# Minibinder variants against destrin

The target was destrin (actin depolymerizing factor S homeolog) from Anura.

Target sequence: MASGVRIDDCISAEFQEMKLRKSKKKVIFFCFTEDEKFITLDKEKEILVDHKGDFFQTLKSMFPEKKCCYALIDVNYSTGETLRQDLMFVMWTPDTATIKQKMLFASSKSSLKQALPGVQKQWEIQSREDLTLQQLAEKISNSKIKCLEGHNL

Starting binder sequence: QSLSDRDERDLFEFFKRIYIMYNGKSADERKAERFARRVLRIFKAFPGGNKEVAVAAIDYLLANQ

Predicted starting complex, target first:
Amino acid sequence: MASGVRIDDCISAEFQEMKLRKSKKKVIFFCFTEDEKFITLDKEKEILVDHKGDFFQTLKSMFPEKKCCYALIDVNYSTGETLRQDLMFVMWTPDTATIKQKMLFASSKSSLKQALPGVQKQWEIQSREDLTLQQLAEKISNSKIKCLEGHNL
Amino acid sequence: QSLSDRDERDLFEFFKRIYIMYNGKSADERKAERFARRVLRIFKAFPGGNKEVAVAAIDYLLANQ
């Protein structure tokens, strides 16, 4: 894989818990180790399944203004009467981040996604103006989404 | 979006590091520099500095060294 980054085993363990719906976590974040040789869980950043308050506003607040990040989110939505939950991979590479950091994240993406098998939905974002429910809805489904994370669209 | 001299230097050193990490302790400095120049040239050839093209170039060049 491009950057040669390695994936910490704790990621696979937490991913399995989320995939099996056994995890208390709705959103997990990933970060690099100081030497940039491993991607691991950012244990200080998460959103729990029982989060009180607006999920999407909380999620947006966790995307740094000048730094990249990765996240795995469990999205609740409906396209009709059927409620759905899907895992979605997110890469935040803001235009204000350094080119080196943006390249680190872009070149490490495929290695991280290989540790998350079966996650088909993804959202790559470069501007805070694009952090909207409408943009998220477009990445989830080609069909019109009627409700997304508790908001009627 | 033209690259500043600082940004080009940062990318050059980043691409060198990738080569060295891939090839281990026996990595040749001259080859690392050549690799970095090739990837940087490819990155710069596309409008806006296409990161995905650079990623593809890295994978190709390392697999075909």

All structures and binding effects described here were predicted by a model, and none was measured experimentally.

## Isoleucine 58 to valine, aspartate 59 to serine

These two binder mutations ranked lower than the starting design, which remained the running best. Both original residues, on helix 3, had rested against target Ala2, and binder Asp59 had hydrogen-bonded to its backbone. The variant could not be placed reliably, perhaps because the shorter side chains held this loop less well.

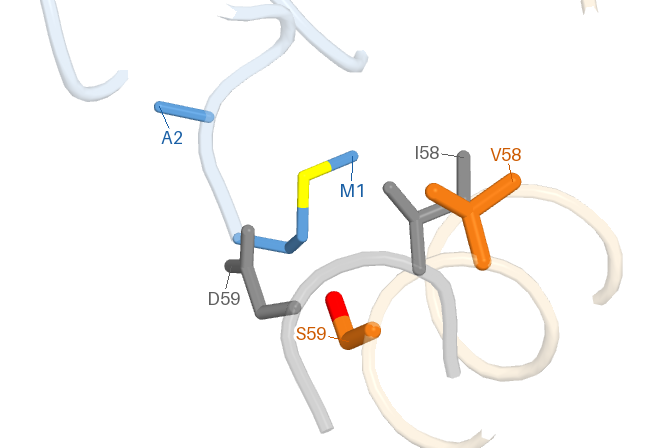
Aspartate 59 to serine and isoleucine 58 to valine, with old side chains gray, new ones orange, and target Met1 and Ala2 blue. Throughout, dashed lines are the polar contacts of just the one model drawn; the text counts only contacts that most of the models share.

## Tyrosine 22 to arginine, glutamate 52 to glycine

This variant was far superior by the score, and both mutations were carried forward. Binder Tyr22, on helix 1, had made no lasting contact, whereas arginine hydrogen-bonded to the backbone of target Met1 and Ala2. Its long side chain and multiple donors suit exposed backbone carbonyls. Removing binder Glu52 cost a salt bridge to target Lys109 but also withdrew a negative charge from beside target Glu124. The two mutations' contributions could not be separated.

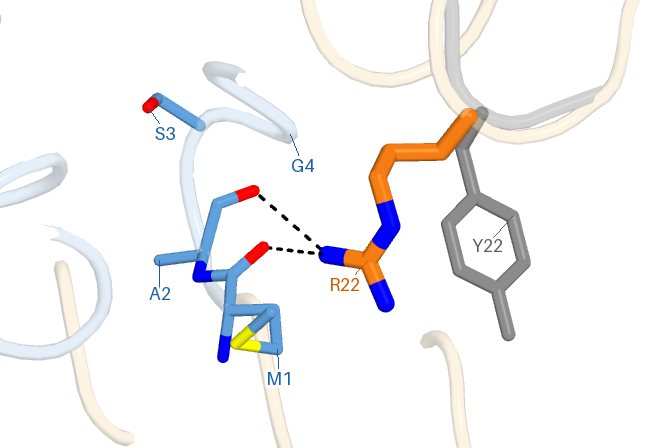
Tyrosine 22 to arginine beside target Met1 through Gly4.

## Phenylalanine 14 to glutamate, phenylalanine 15 to serine, isoleucine 18 to phenylalanine, arginine 22 to histidine

The calculation strongly disfavored this set relative to the running best. Binder Phe14 had covered target Lys100, Met103 and Leu104, with binder Phe15 also on Met103, while binder Ile18 and Arg22 had engaged the target's N-terminal loop. No dependable complex emerged. Polar side chains probably suited the hydrophobic patch poorly, though all four mutations may have contributed.

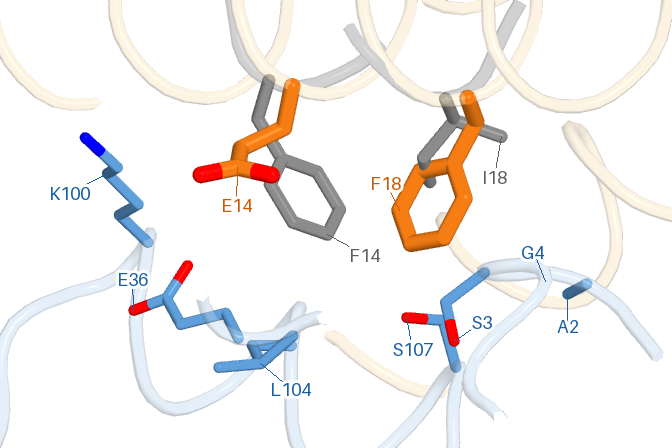
Phenylalanine 14 to glutamate and isoleucine 18 to phenylalanine, overlaid on the earlier pose near target Ser3, Lys100 and Leu104.

## Aspartate 10 to proline, phenylalanine 14 to tryptophan, arginine 22 to tyrosine, phenylalanine 43 to glutamine

Together these mutations ranked far below the running best. Binder Asp10 had only grazed target Lys100, but binder Phe14 and Phe43 had lain against target Met103, and binder Arg22 had supplied backbone hydrogen bonds. The variant's placement was uncertain. Among several possible causes, proline may have distorted helix 1.

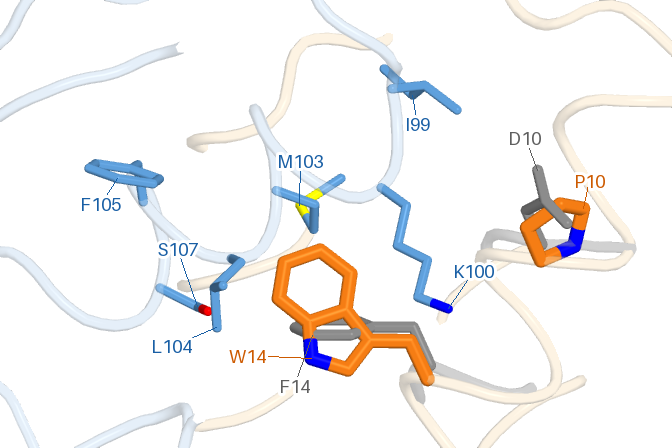
Phenylalanine 14 to tryptophan and aspartate 10 to proline, superimposed on the earlier pose near target Lys100, Met103 and Leu104.

## Leucine 11 to histidine, phenylalanine 15 to tyrosine

This pair was far inferior by the score and was not kept. Target Met103 had contacted both original residues, and target Ile99 had also touched the leucine. No reliable arrangement was predicted, possibly because both replacements brought polar groups to a nonpolar surface.

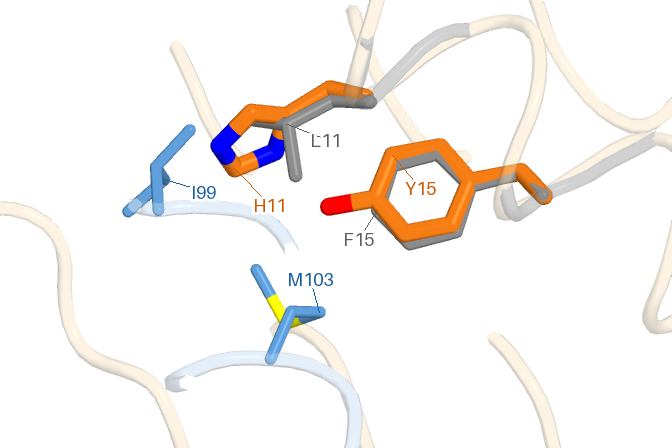
Leucine 11 to histidine and phenylalanine 15 to tyrosine, overlaid on the earlier pose beside target Ile99 and Met103.

## Alanine 54 to isoleucine, aspartate 59 to threonine

Against the running best, this variant was strongly disfavored. Binder Ala54 had sat against target Met103, and binder Asp59 had hydrogen-bonded to the backbone of target Met1 and Ala2. The new contacts were unresolved, but crowding by isoleucine or loss of those bonds could explain the decline.

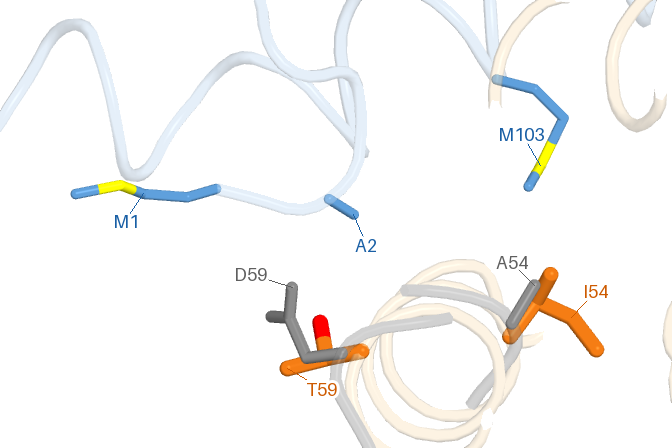
Aspartate 59 to threonine and alanine 54 to isoleucine with target Met1, Ala2 and Met103.

## Isoleucine 18 to lysine, arginine 22 to tyrosine

These mutations ranked far lower, leaving the running best unchanged. Binder Ile18 had touched target Ser3, next to the backbone held by binder Arg22. The model found no convincing fit, suggesting that lysine and tyrosine together could not reproduce those loop contacts.

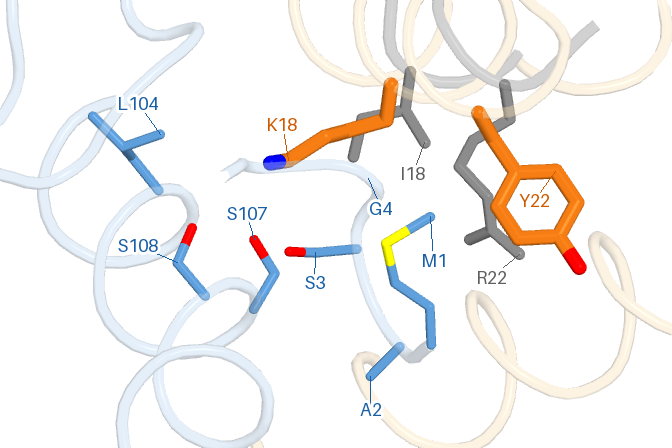
Isoleucine 18 to lysine and arginine 22 to tyrosine near target Met1 through Gly4.

## Aspartate 7 to glutamate, phenylalanine 14 to leucine

The calculation favored this variant, which became the running best. Binder Glu7 touched target Ile99, as aspartate had. Binder Leu14 stayed on target Met103 and Leu104 but no longer reached Lys100, and binder Arg22 gained contact with target Ser3. An aromatic ring thus appeared unnecessary at binder position 14, although neither mutation could be credited alone.

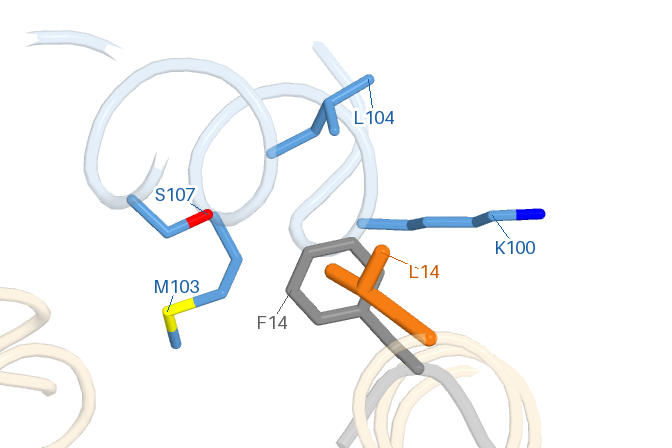
Phenylalanine 14 to leucine among target Lys100, Met103, Leu104 and Ser107.

## Glutamate 7 to methionine, aspartate 10 to tryptophan, leucine 14 to aspartate, aspartate 59 to tryptophan

By the score, this combination was far inferior to the running best. Binder Glu7, Asp10 and Leu14 had lined the target helix at Ile99, Lys100, Met103 and Leu104, while binder Asp59 had held target Ala2. No trustworthy pose resulted. A charge facing the hydrophobic patch and a bulky ring at the target's N-terminus were both plausible liabilities.

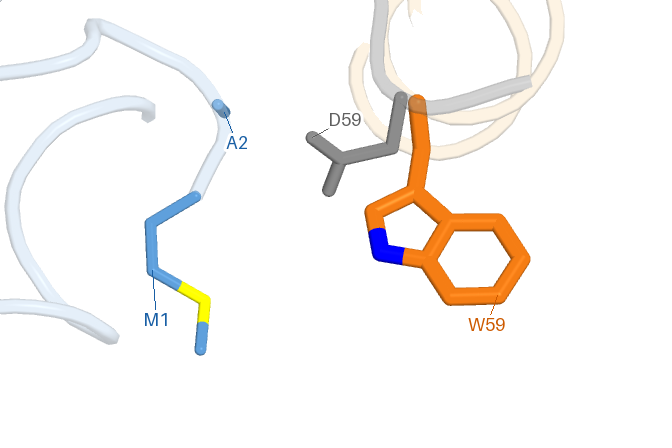
Aspartate 59 to tryptophan, laid over the earlier pose beside target Met1 and Ala2.

## Glutamate 7 to tyrosine, arginine 22 to methionine

This variant ranked far below the running best. Binder Glu7 had contacted target Ile99, and binder Arg22 had stretched along target Met1 through Gly4. The binder's position became uncertain. Methionine lacks arginine's side-chain hydrogen-bond donors, which may have accounted for part of the drop.

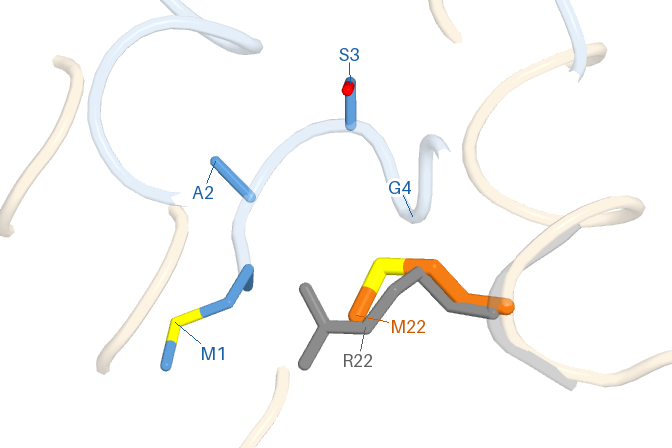
Arginine 22 to methionine, superimposed on the earlier pose near target Met1 through Gly4.

## Isoleucine 58 to glutamate, aspartate 59 to alanine

The pair was heavily disfavored by the calculation and was dropped. Both positions lost contact with target Ala2, and the binder shifted. Binder Lys51 left target Lys102, Met103 and Ala106. New contacts from binder Phe43 to target Ile99 and from binder Asn50 to target Gln126 apparently did not compensate.

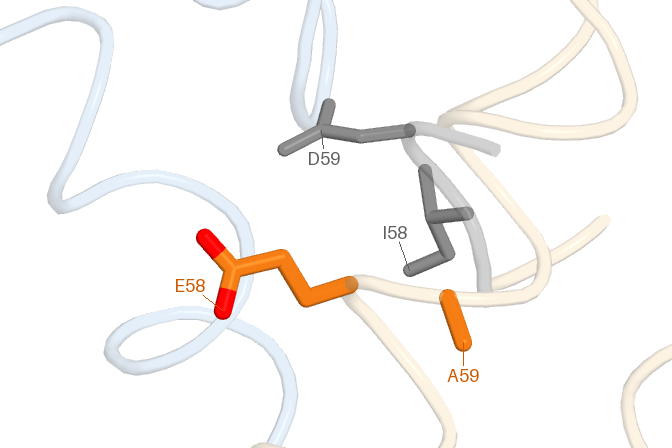
Aspartate 59 to alanine and isoleucine 58 to glutamate, with the old binder overlaid on the new pose.

## Leucine 11 to phenylalanine, lysine 51 to alanine

These mutations proved far inferior to the running best by the score. Binder Leu11 had fitted against target Ile99 and Met103, and binder Lys51 against target Lys102, Met103 and Ala106. No clear docking was obtained. The ring may have crowded one site, or alanine may have left a gap at the other.

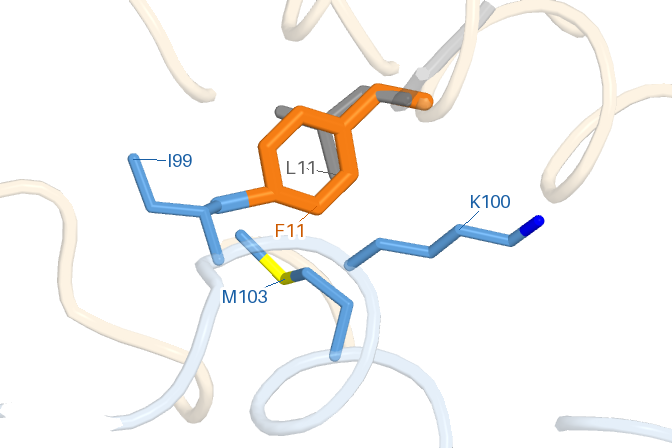
Leucine 11 to phenylalanine near target Ile99, Lys100 and Met103.

## Methionine 21 to arginine, arginine 22 to glutamate, phenylalanine 43 to tyrosine, lysine 51 to glutamate

This set ranked lower than the running best. Binder position 21 traded contact with target Lys37 for contact with target Gly4 and a hydrogen bond to the target Glu36 backbone. Binder Glu22 still touched target Met1 but bonded to the target backbone at Gly4 instead of Met1 and Ala2. Binder Tyr43 and Glu51 both stayed on target Met103, the latter exchanging target Ala106 for Ile99. Binder Asp59 also lost target Ala2, so poorer engagement of the N-terminus was a possible cause.

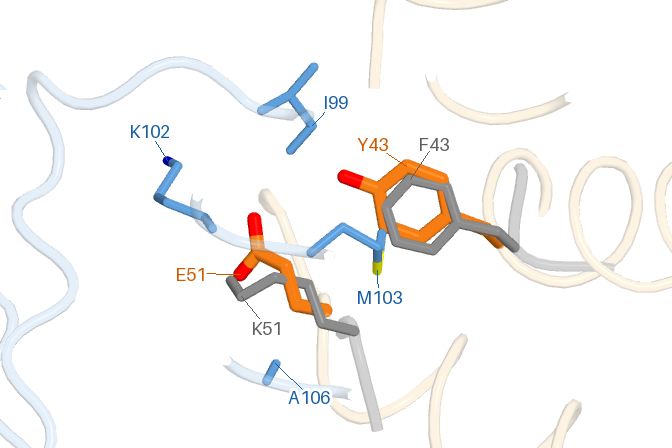
Lysine 51 to glutamate and phenylalanine 43 to tyrosine with target Ile99, Lys102, Met103 and Ala106.

## Alanine 54 to valine, valine 55 to tyrosine

The calculation strongly disfavored this variant, and the running best stood. Binder Ala54 had met target Met103, and binder Val55 had met target Ala106 and Ser107. The complex could not be modelled with confidence, perhaps because this face of helix 3 had little room for larger side chains.

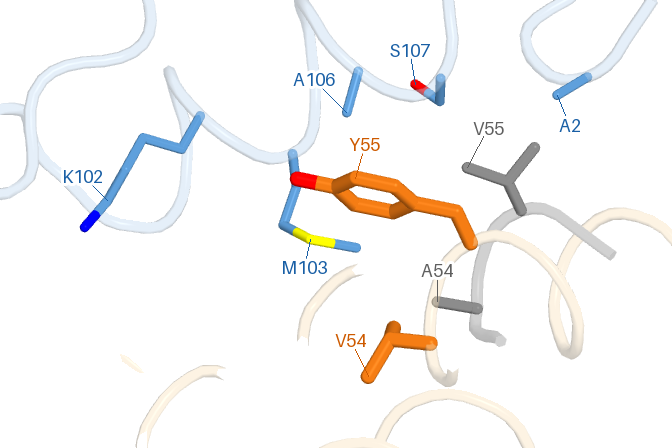
Valine 55 to tyrosine and alanine 54 to valine near target Met103, Ala106 and Ser107.

## Isoleucine 18 to aspartate, aspartate 59 to serine

With these mutations the design ranked far lower than the running best. Binder Ile18 and Asp59 had engaged target Ser3 and Ala2 from separate helices. No reliable placement remained, consistent with disturbing two supports of the same loop.

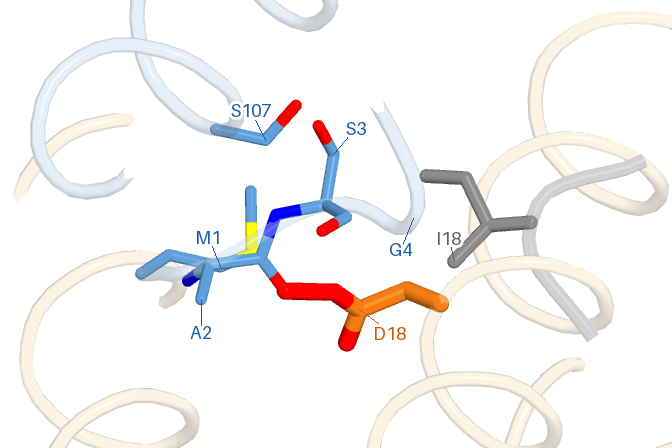
Isoleucine 18 to aspartate beside target Met1 through Gly4 and Ser107.

## Arginine 17 to histidine, aspartate 59 to alanine

This variant was far inferior by the score and was not retained. Binder Arg17 had formed a salt bridge with target Glu36 while lying near the positive target Lys100. Histidine instead bonded to the backbone of target Glu36 and touched target Glu36 and Lys37. Binder Ala59 contacted target Ala106, but binder positions 58 and 59 both lost target Ala2, and binder Lys51 lost target Lys102 and Met103. Added contacts from binder Met21 and Phe43 seemed insufficient to offset this.

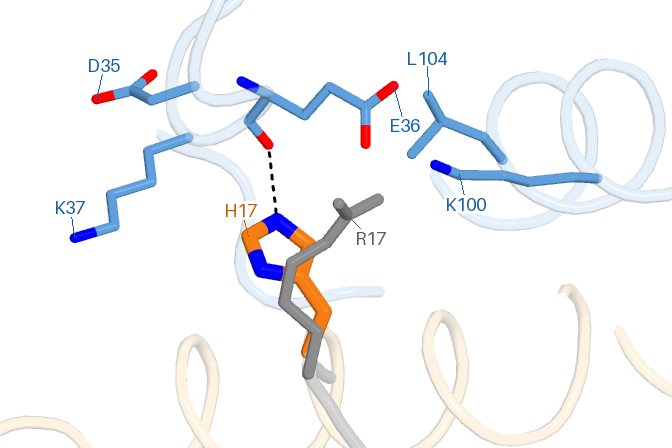
Arginine 17 to histidine near target Glu36, Lys37 and Lys100.

## Aspartate 5 to glutamate, lysine 25 to glutamate, phenylalanine 46 to serine, glycine 52 to glutamate

This variant ranked higher than the running best, and all four mutations were kept. Binder positions 5, 25 and 46 made no persistent target contact before or after. Restoring binder Glu52 recovered the salt bridge to target Lys109, again near the like charge of target Glu124. That bridge may have helped, but indirect effects of the other mutations could not be excluded.

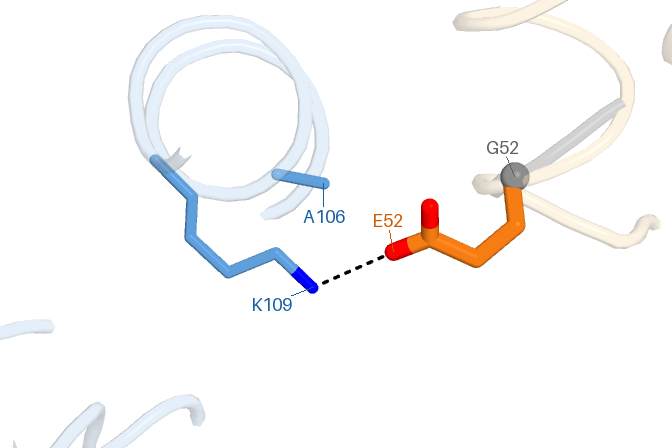
Glycine 52 to glutamate beside target Ala106 and Lys109.

## The best design and what the predictions favored

The last variant was the best overall, ranking far above the start with a confidently predicted interface. It differed from the starting binder in carrying Glu5, Glu7, Leu14, Arg22, Glu25 and Ser46.

Final binder sequence: QSLSEREERDLFELFKRIYIMRNGESADERKAERFARRVLRIFKASPGGNKEVAVAAIDYLLANQ

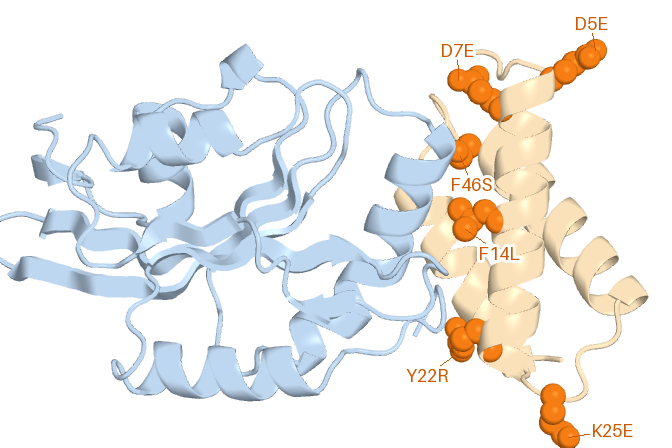
The final complex, with the target pale blue, the binder pale orange and side chains that differ from the start as orange spheres.

Because mutations always came in groups, preferences at single positions remained inferences. Around target Ile99, Met103 and Leu104, the predictions favored nonpolar binder residues: Leu11, Leu14, Phe15 and Phe43. Against the same target helix they favored the long binder Lys51 and the compact Ala54 and Val55.

At the target's N-terminal loop, they favored backbone hydrogen bonds from binder Arg22 and Asp59, flanked by the aliphatic binder Ile18 and Ile58. Salt bridges from binder Arg17 to target Glu36 and from binder Glu52 to target Lys109 accompanied this core.

The calculation disfavored variants that put polar residues at binder positions 11, 14 or 15, charges at 18 or 58, extra bulk at 54 or 55, or proline in helix 1. Every variant that replaced binder Arg22 or Asp59 ranked lower.